The surface this nanobody comes to cover is mostly helical, a mix of tyrosines, leucines and polar or charged side chains, bordered by a loop near the start of the chain. It belongs to the target, a YozE SAM-like domain-containing protein from Virgibacillus.

Target sequence: MVIKNSATLSRDYFQSYFKLRMNTLGCSLDEARDQTYEKFFGENEERFGKATYVHFLEAYEEMSEEIDKR

Starting nanobody sequence: QVQLVESGGGLVQPGGSLRLSCAASGSSLILLGSGWYRQAPGKQRELVAHIMDDGATRYADSVKGRFTISRDNAKNTVYLQMNSLKPEDTAVYYCNEYRMSPSSYFGDNVEIYGSWGQGTQVTVSS

Structure prediction before any mutation:
């Protein structure tokens, strides 16, 4: 299946997905990160392109900073 | 927008079983998660069970071991199997789903759509 720009997921996508997992499953941000990594990147970090993996990392870092502010 | 239709509620004796179904229709949105909530008269709506797109689940402590959430993606339907029912389980049961537009994969704005059914009554009484 070939879809234009379909392989790139945004930072906002990953932030929203982390929040959804945390709110509905009651898991921590680190657990959400690990579960999301396994879902999207477990066999290949570049499965959806390098930009997508960078967006995933940026989403985690930004949310981790928000939590560290107490 | 997704339409959700619950079914399977009814009157049952304590110790009985019911299976709730929630069929989703008319959506090309990407499923992120499905859940069941309940609301008894005079109480706040509370989580009963949730299942994420990867199969991860969460249950309220009060229903663990008795209720099982599952999903049939081919039928676009989420189920709640309720066993060993108690009078305290009496409530209106609502399904919900969280979905994302395919375009949200690529845009700067992410839209997650939460949808709720109209509810199905479950009454557990002698």
């Amino acid at each position: 299946m070939v879809i234009k720009n379909s392989a790139t997921l945004s930072r906002d996508y990953f932030q929203s997905y982390f929040k959804l997992r945390m709110n509905t499953l009651g898991c921590s941000l680190d657990e959400a990160r690990d579960q999301t990594y396994e879902k999207f990147f477990g066999e290949n970090e570049e499965r959806f392109g390098k930009a997508t993996y960078v967006h995933f990392l940026e989403a985690y870092e930004e949310m981790s900073e928000e939590i560290d502010k107490r | 927008q997704v339409q959700l239709v619950e079914s399977g509620g009814g009157l049952v004796q304590p110790g009985g079983s019911l299976r709730l179904s929630c069929a989703a229709s008319g959506s090309s949105l990407i499923l992120l998660g499905s859940g069941w909530y309940r609301q008894a008269p005079g109480k706040q709506r509370e989580l009963v069970a949730h299942i994420m797109d990867d199969g991860a689940t969460r249950y309220a402590d009060s229903v663990k071991g008795r209720f099982t959430i599952s999903r049939d993606n081919a039928k676009n339907t989420v189920y709640l199997q309720m066993n060993s029912l108690k009078p305290e389980d009496t409530a209106v049961y609502y399904c919900n789903e969280y979905r994302m537009s395919p375009s949200s994969y690529f845009g700067d704005n992410v839209e997650i759509y939460g949808s709720w059914g109209q509810g199905t009554q479950v009454t557990v009484s002698s």

Structures and binding changes alike come from a computer model's assessment of each variant, not from measurement. Residues are numbered sequentially along each chain, not by an antibody scheme. Each variant is made from the template, the best design so far.

What does phenylalanine in place of Met100 do in the binder's CDR3 loop, given that the starting design has no reliable placement on the target? Predicted binding is about the same, and the template stays. Trading a flexible hydrophobic side chain for an aromatic one leaves the placement uncertain.

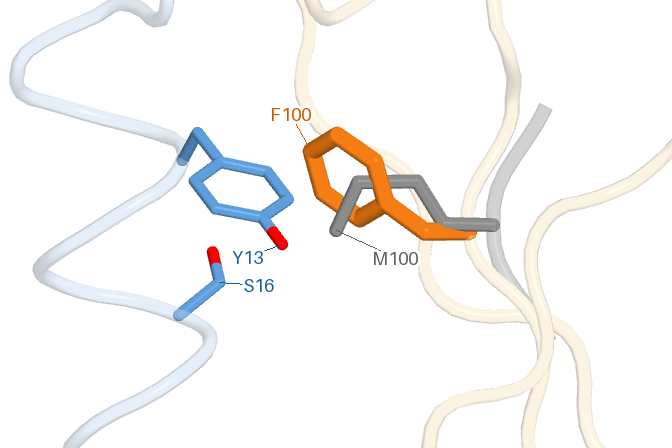
Phenylalanine in place of Met100 near target Tyr13 and Ser16, with the old side chain gray, the new one orange and target residues blue. Here and below, any dashes link polar atoms that lie close in one sampled model; the description keeps to bonds found in a majority of the models.

What about arginine in place of Asp54 and tyrosine in place of Arg58, two CDR2 residues with no established contacts? Predicted affinity decreases, so neither is kept. With both designs placed uncertainly, contacts cannot explain the difference.

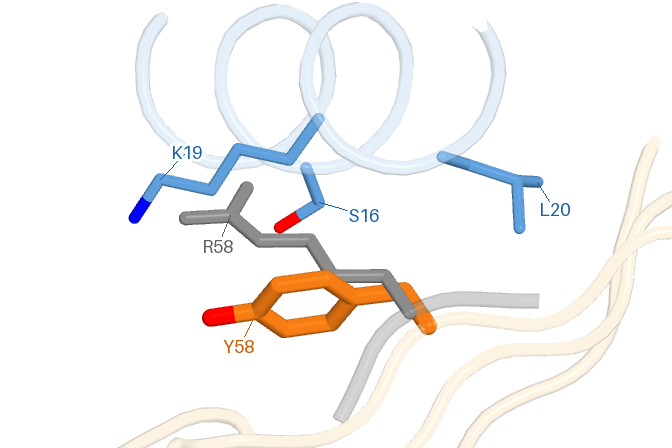
Tyrosine in place of Arg58 near target Ser16, Lys19 and Leu20, with the old binder laid onto the new pose.

How does the binder fare with tyrosine in place of Ala56 in CDR2 and glycine in place of Asn109 in CDR3, again with no known contacts to lose? Predicted binding is stronger, and this becomes the template. The binder now takes a definite position, with Tyr56 against target Leu25 and Gln35, while Gly109 makes no lasting contact. The ring plausibly supplies packing that alanine cannot, though the two mutations share the credit.

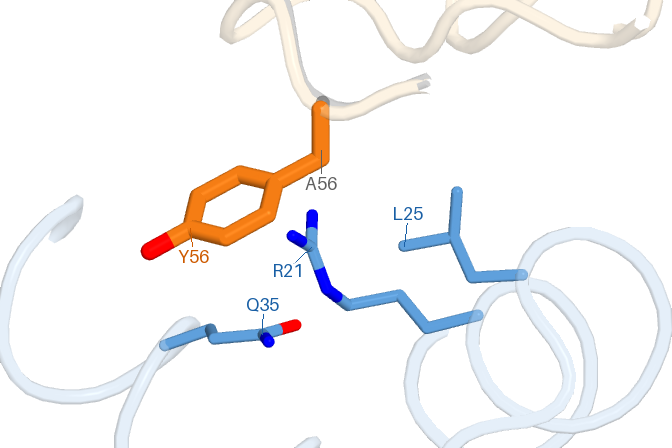
Tyrosine in place of Ala56, with target Arg21, Leu25 and Gln35.

What follows from isoleucine in place of that Tyr56, together with proline in place of Val110, a CDR3 residue resting on target Asp12, Tyr13 and Ser16? Predicted binding is weaker, and both are dropped. The placement becomes uncertain again, perhaps through loss of the ring, proline's constraint on the backbone, or both.

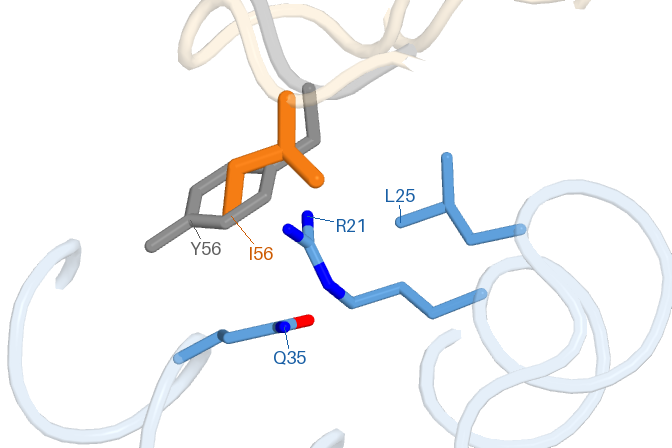
Isoleucine in place of Tyr56, with target Arg21, Leu25 and Gln35.

Does glycine in place of Ser104 matter, when this CDR3 serine has no consistent partner on the target? Predicted affinity is essentially unchanged, and the template keeps serine. The glycine only grazes target Ser10 and Tyr13, apparently adding little.

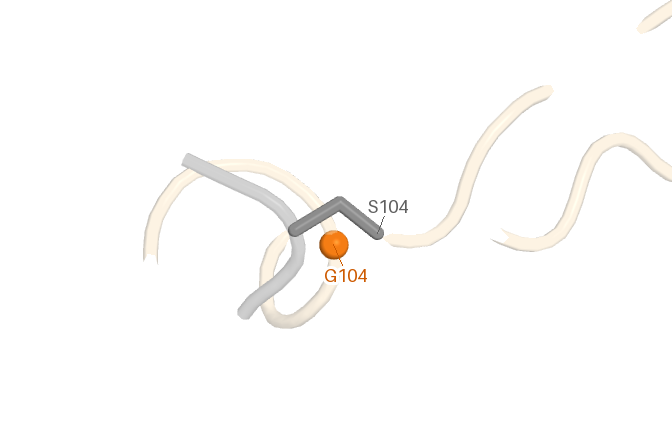
Glycine in place of Ser104, with no target residue close enough to draw.

What happens with histidine in place of Ile112, which lies in CDR3 against target Ser16? Predicted affinity decreases, so isoleucine stays. The variant has no dependable placement, which suggests that a polar ring suits this spot less than a branched hydrocarbon does.

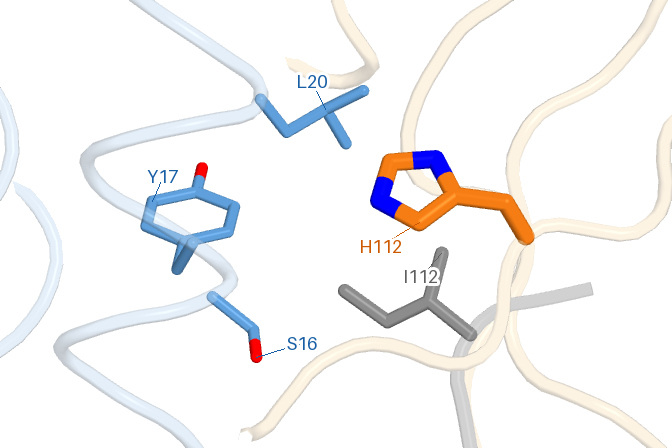
Histidine in place of Ile112, laid onto the earlier design's pose near target Ser16, Tyr17 and Leu20.

And proline in place of both Val110 and Ile112, which between them cover target Asp12, Tyr13 and Ser16? The result is weaker predicted binding, and the template stands. No clear pose emerges. Proline removes a backbone hydrogen-bond donor and restricts the chain, so the pair may distort this part of CDR3.

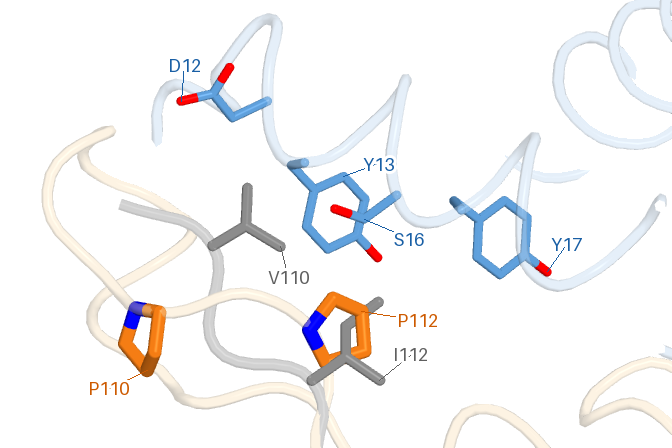
Prolines in place of Val110 and Ile112, with target Asp12, Tyr13, Ser16 and Tyr17.

What comes of two other CDR3 mutations, aspartate in place of Tyr98, which leans on target Leu20, and serine in place of Gly107, which skims target Ser10? Predicted binding weakens, and the pair is set aside. Both positions keep their contacts, and binder Arg58 gains a hydrogen bond to the backbone of target Thr24. A likely cost is the charged aspartate beside a hydrophobic leucine, though this variant alone cannot separate the mutations.

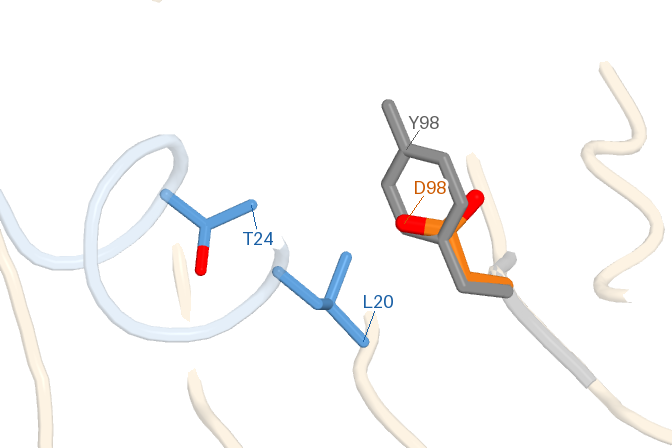
Aspartate in place of Tyr98, with target Leu20 and Thr24.

In CDR2, Asp53 hydrogen-bonds to target Tyr17 and forms a salt bridge with Lys39, while binder Arg58 bonds to the backbone of target Asn23 and lies along Leu25 and Gly26. What of tyrosine in place of Asp53 and asparagine in place of Arg58? Predicted affinity decreases sharply, and neither is retained. The binder loses its defined position, plausibly because one mutation removes a charge pair and the other shortens a far-reaching side chain.

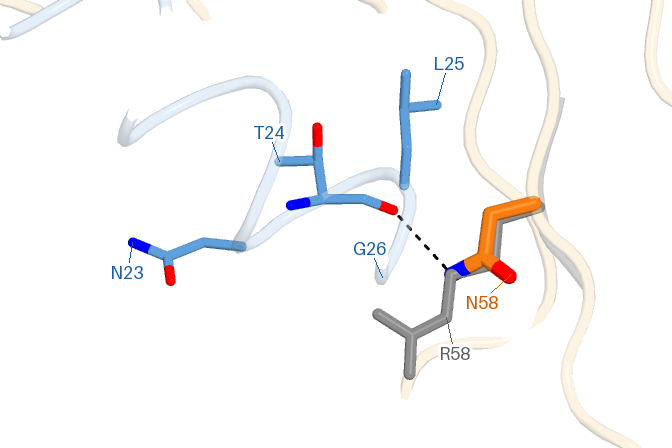
Asparagine in place of Arg58, with target Asn23, Thr24, Leu25 and Gly26.

Met52 of CDR2 nestles among target Tyr17, Leu20, Arg21 and Leu25. How does tyrosine in place of Met52 fare, along with valine in place of Ile112 beside target Ser16? Predicted binding is far weaker, leaving the template as it is. The pose is unreliable. A rigid ring may not fit where methionine can bend, and the shorter valine may also give up packing.

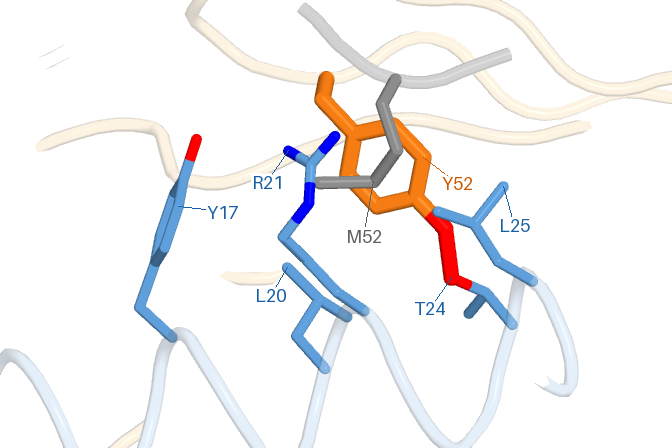
Tyrosine in place of Met52, with target Tyr17, Leu20, Arg21, Thr24 and Leu25.

What does serine in place of Gly107, the residue skimming target Ser10, do on its own? Predicted affinity increases, and the mutation joins the template. Ser107 makes a backbone hydrogen bond to Ser10. Binder Tyr105 now pairs backbone to backbone with that same serine and rests on target Tyr13, while binder Phe106 meets target Thr8. Serine, less flexible than glycine, may steady CDR3 along the target's loop. This also points to Asp98 as the likely burden in the earlier pair.

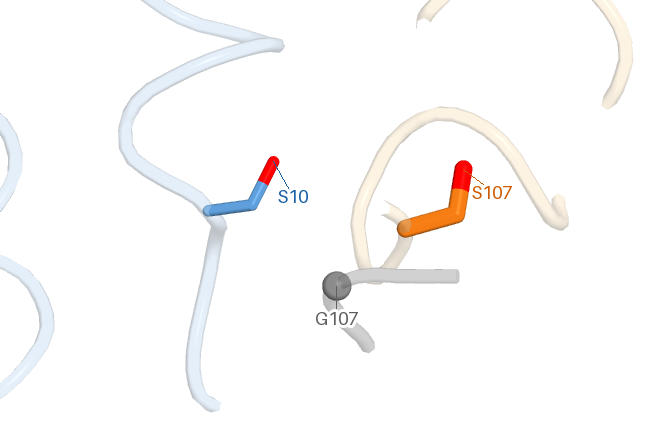
Serine in place of Gly107, with target Ser10.

In this template, binder Ser104 brushes target Ser10 and Tyr13. What does glycine in place of Ser104 do here? Predicted binding is stronger, so glycine is carried forward. The light contacts persist and binder Leu32 loses its packing against target Tyr17, so contacts do not explain the gain. Glycine may ease a loop shape that arises with Ser107, which would fit its lack of effect earlier.

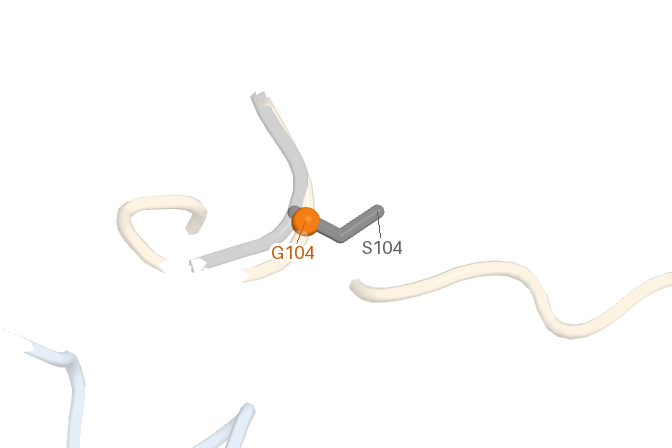
Glycine in place of Ser104, with no target residue near enough to be shown.

How does isoleucine in place of Tyr56, the ring against target Leu25 and Gln35, behave as a single mutation? Predicted affinity decreases, and tyrosine remains. Isoleucine reaches the same two residues, so the broad ring or its hydroxyl probably offers something a smaller aliphatic group cannot.

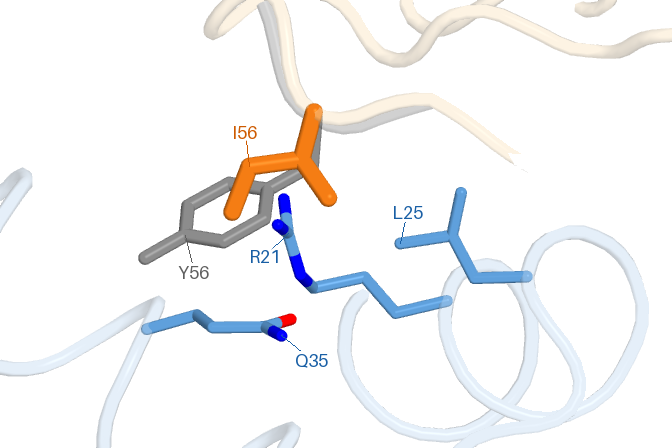
Isoleucine in place of Tyr56, beside target Arg21, Leu25 and Gln35.

His50 of CDR2 touches and hydrogen-bonds to target Thr24, and binder Val110 sits on target Asp12, Tyr13 and Ser16. What results from leucine in place of His50 and tyrosine in place of Val110? Much weaker predicted binding rules the pair out, and the binder has no settled placement. Leucine's side chain cannot make the hydrogen bond, and tyrosine may crowd the helix; either could be responsible.

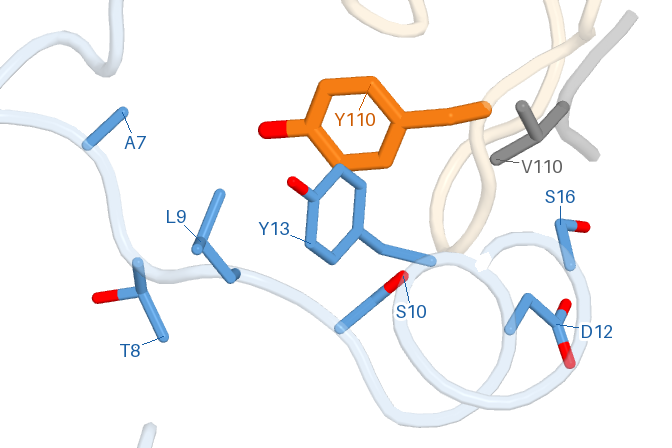
Tyrosine in place of Val110, with target Ala7, Thr8, Leu9, Ser10, Asp12, Tyr13 and Ser16.

What about leucine in place of Gly104, which only lightly meets target Ser10 and Tyr13? Predicted affinity decreases steeply, so glycine stays. Leucine reaches target Ala7, and binder Leu32 regains target Tyr17. However, binder Tyr105 loses both its contact with target Leu9 and its backbone bond with Ser10, and binder His50 loses its bond to target Thr24. Bulk here seems to push the loop out of alignment.

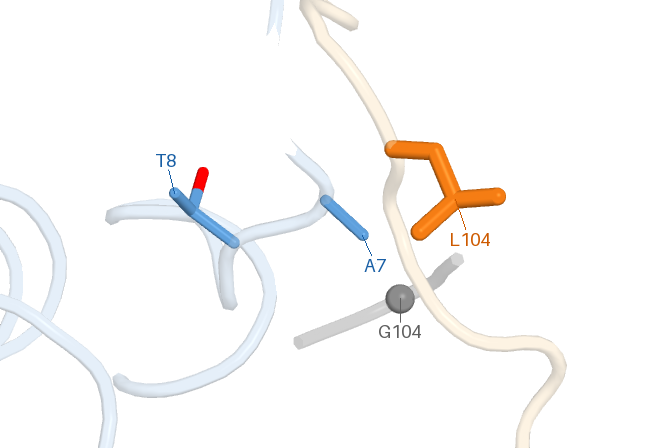
Leucine in place of Gly104 near target Ala7 and Thr8, with the old binder laid onto the new pose.

Asp54 of CDR2 forms a salt bridge with target Arg21. What does glutamate in place of Asp54 change? Predicted binding is far weaker, and aspartate is retained. Glutamate keeps the bridge, adds another with target Lys39 and hydrogen-bonds to Tyr17, so the contacts alone do not account for the loss. Both new partners already serve binder Asp53, and the longer side chain may compete for them.

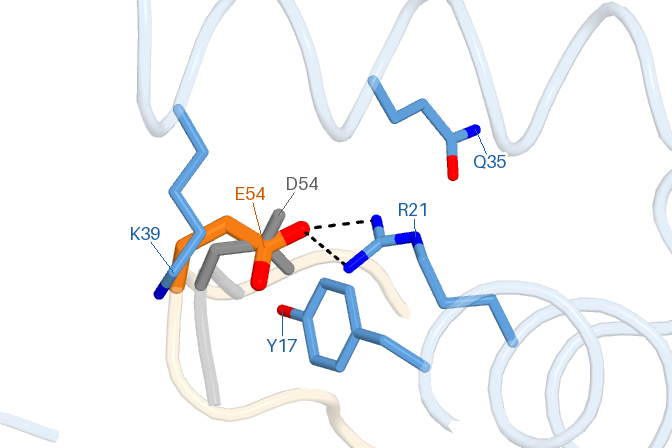
Glutamate in place of Asp54, with target Tyr17, Arg21, Gln35 and Lys39.

What happens with isoleucine in place of Asp53, the partner of target Tyr17 and Lys39, and asparagine in place of Phe106, which spans target Ala7, Thr8 and Leu9 from CDR3? There is a large decrease in predicted affinity, and the template holds. The variant cannot be placed reliably. Losing the charge pair, the aromatic packing or both is the likely cause.

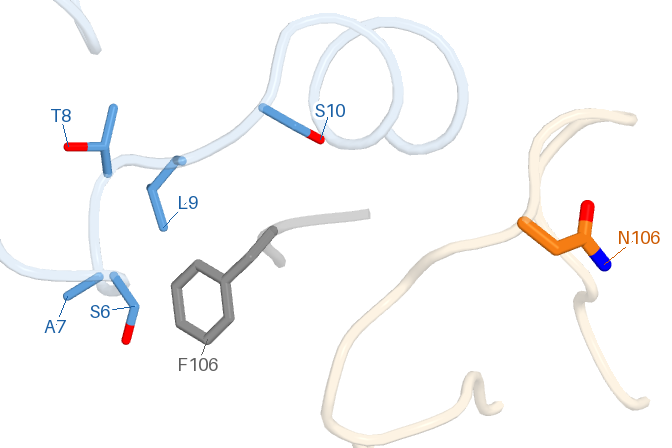
Asparagine in place of Phe106, laid onto the earlier design's pose near target Ser6, Ala7, Thr8, Leu9 and Ser10.

Ser28 in CDR1 has no persistent target contact, and binder Gly109 just reaches target Asp12. What of threonine in place of Ser28 and the original asparagine in place of Gly109? Predicted binding strengthens, and both enter the template. Neither position changes its own contacts, but binder Val110 gains a backbone hydrogen bond to target Asp12, and binder Asp108 no longer sits close to that like charge. A small shift of CDR3 may relieve repulsion, though neither mutation can be credited alone.

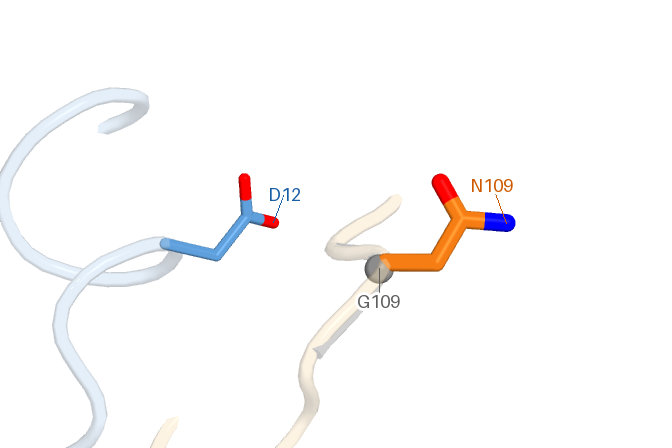
Asparagine in place of Gly109, with target Asp12.

How does the binder respond to leucine in place of His50, which bonds to target Thr24, with lysine in place of Asn109, at the edge of target Asp12? Predicted affinity decreases greatly, and both are discarded. No trustworthy pose remains to show whether lysine meets the aspartate. Both variants carrying Leu50 fare badly, which casts suspicion on it, although it is never tested alone.

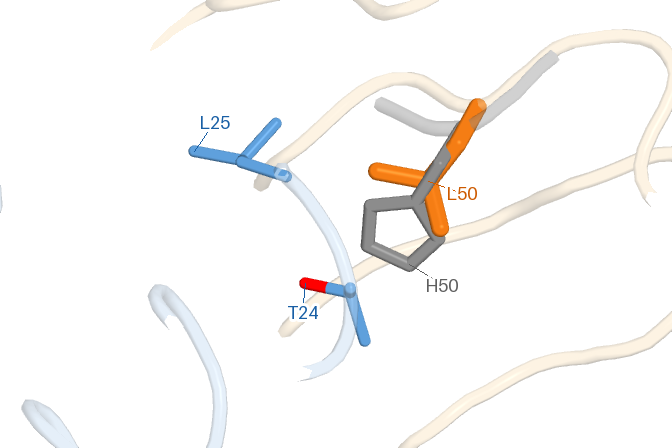
Leucine in place of His50, with target Thr24 and Leu25.

The best design overall is the last template: QVQLVESGGGLVQPGGSLRLSCAASGSTLILLGSGWYRQAPGKQRELVAHIMDDGYTRYADSVKGRFTISRDNAKNTVYLQMNSLKPEDTAVYYCNEYRMSPSGYFSDNVEIYGSWGQGTQVTVSS

It carries threonine in place of Ser28, tyrosine in place of Ala56, glycine in place of Ser104 and serine in place of Gly107, with Asn109 restored. Its predicted binding is far stronger than that of the start, and its interface is modelled with confidence.

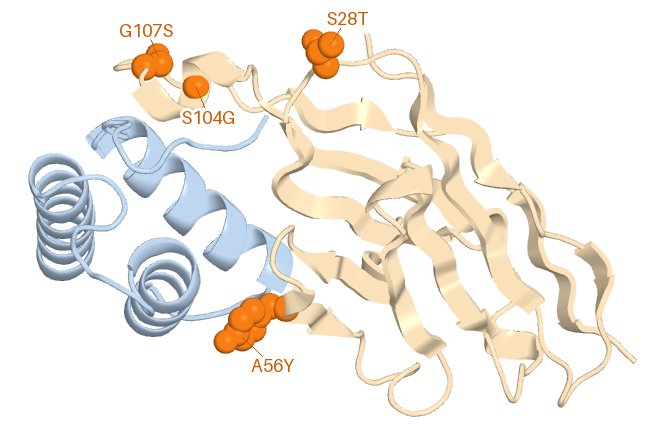
The final complex, with the target pale blue, the binder pale orange and side chains that differ from the start as orange spheres.

Against the target's helices, the predictions favor a CDR2 that combines packing with well-placed polar groups. Flexible Met52 fits among target Tyr17, Leu20, Arg21 and Leu25. The binder's aromatic Tyr56 covers target Leu25 and Gln35 and, in the final model, hydrogen-bonds to Glu38. Short acidic side chains at binder positions 53 and 54 pair with target Lys39 and Arg21, and binder His50 bonds to target Thr24. Hydrophobic side chains at binder positions 32, 98, 100, 110 and 112 cover more of the helical face.

Along the target's loop, the predictions favor aromatic rings at binder positions 105 and 106, flanked by glycine at 104 and serine at 107, with backbone hydrogen bonds to target Ser10. They disfavor bulk at binder position 104, a longer acid at 54, isoleucine at 56 and histidine at 112. On the less certain evidence of paired mutations, they also argue against proline at 110 or 112, large rings at 52 or 110, an acid at 98, and removing the polar groups at 50 and 53.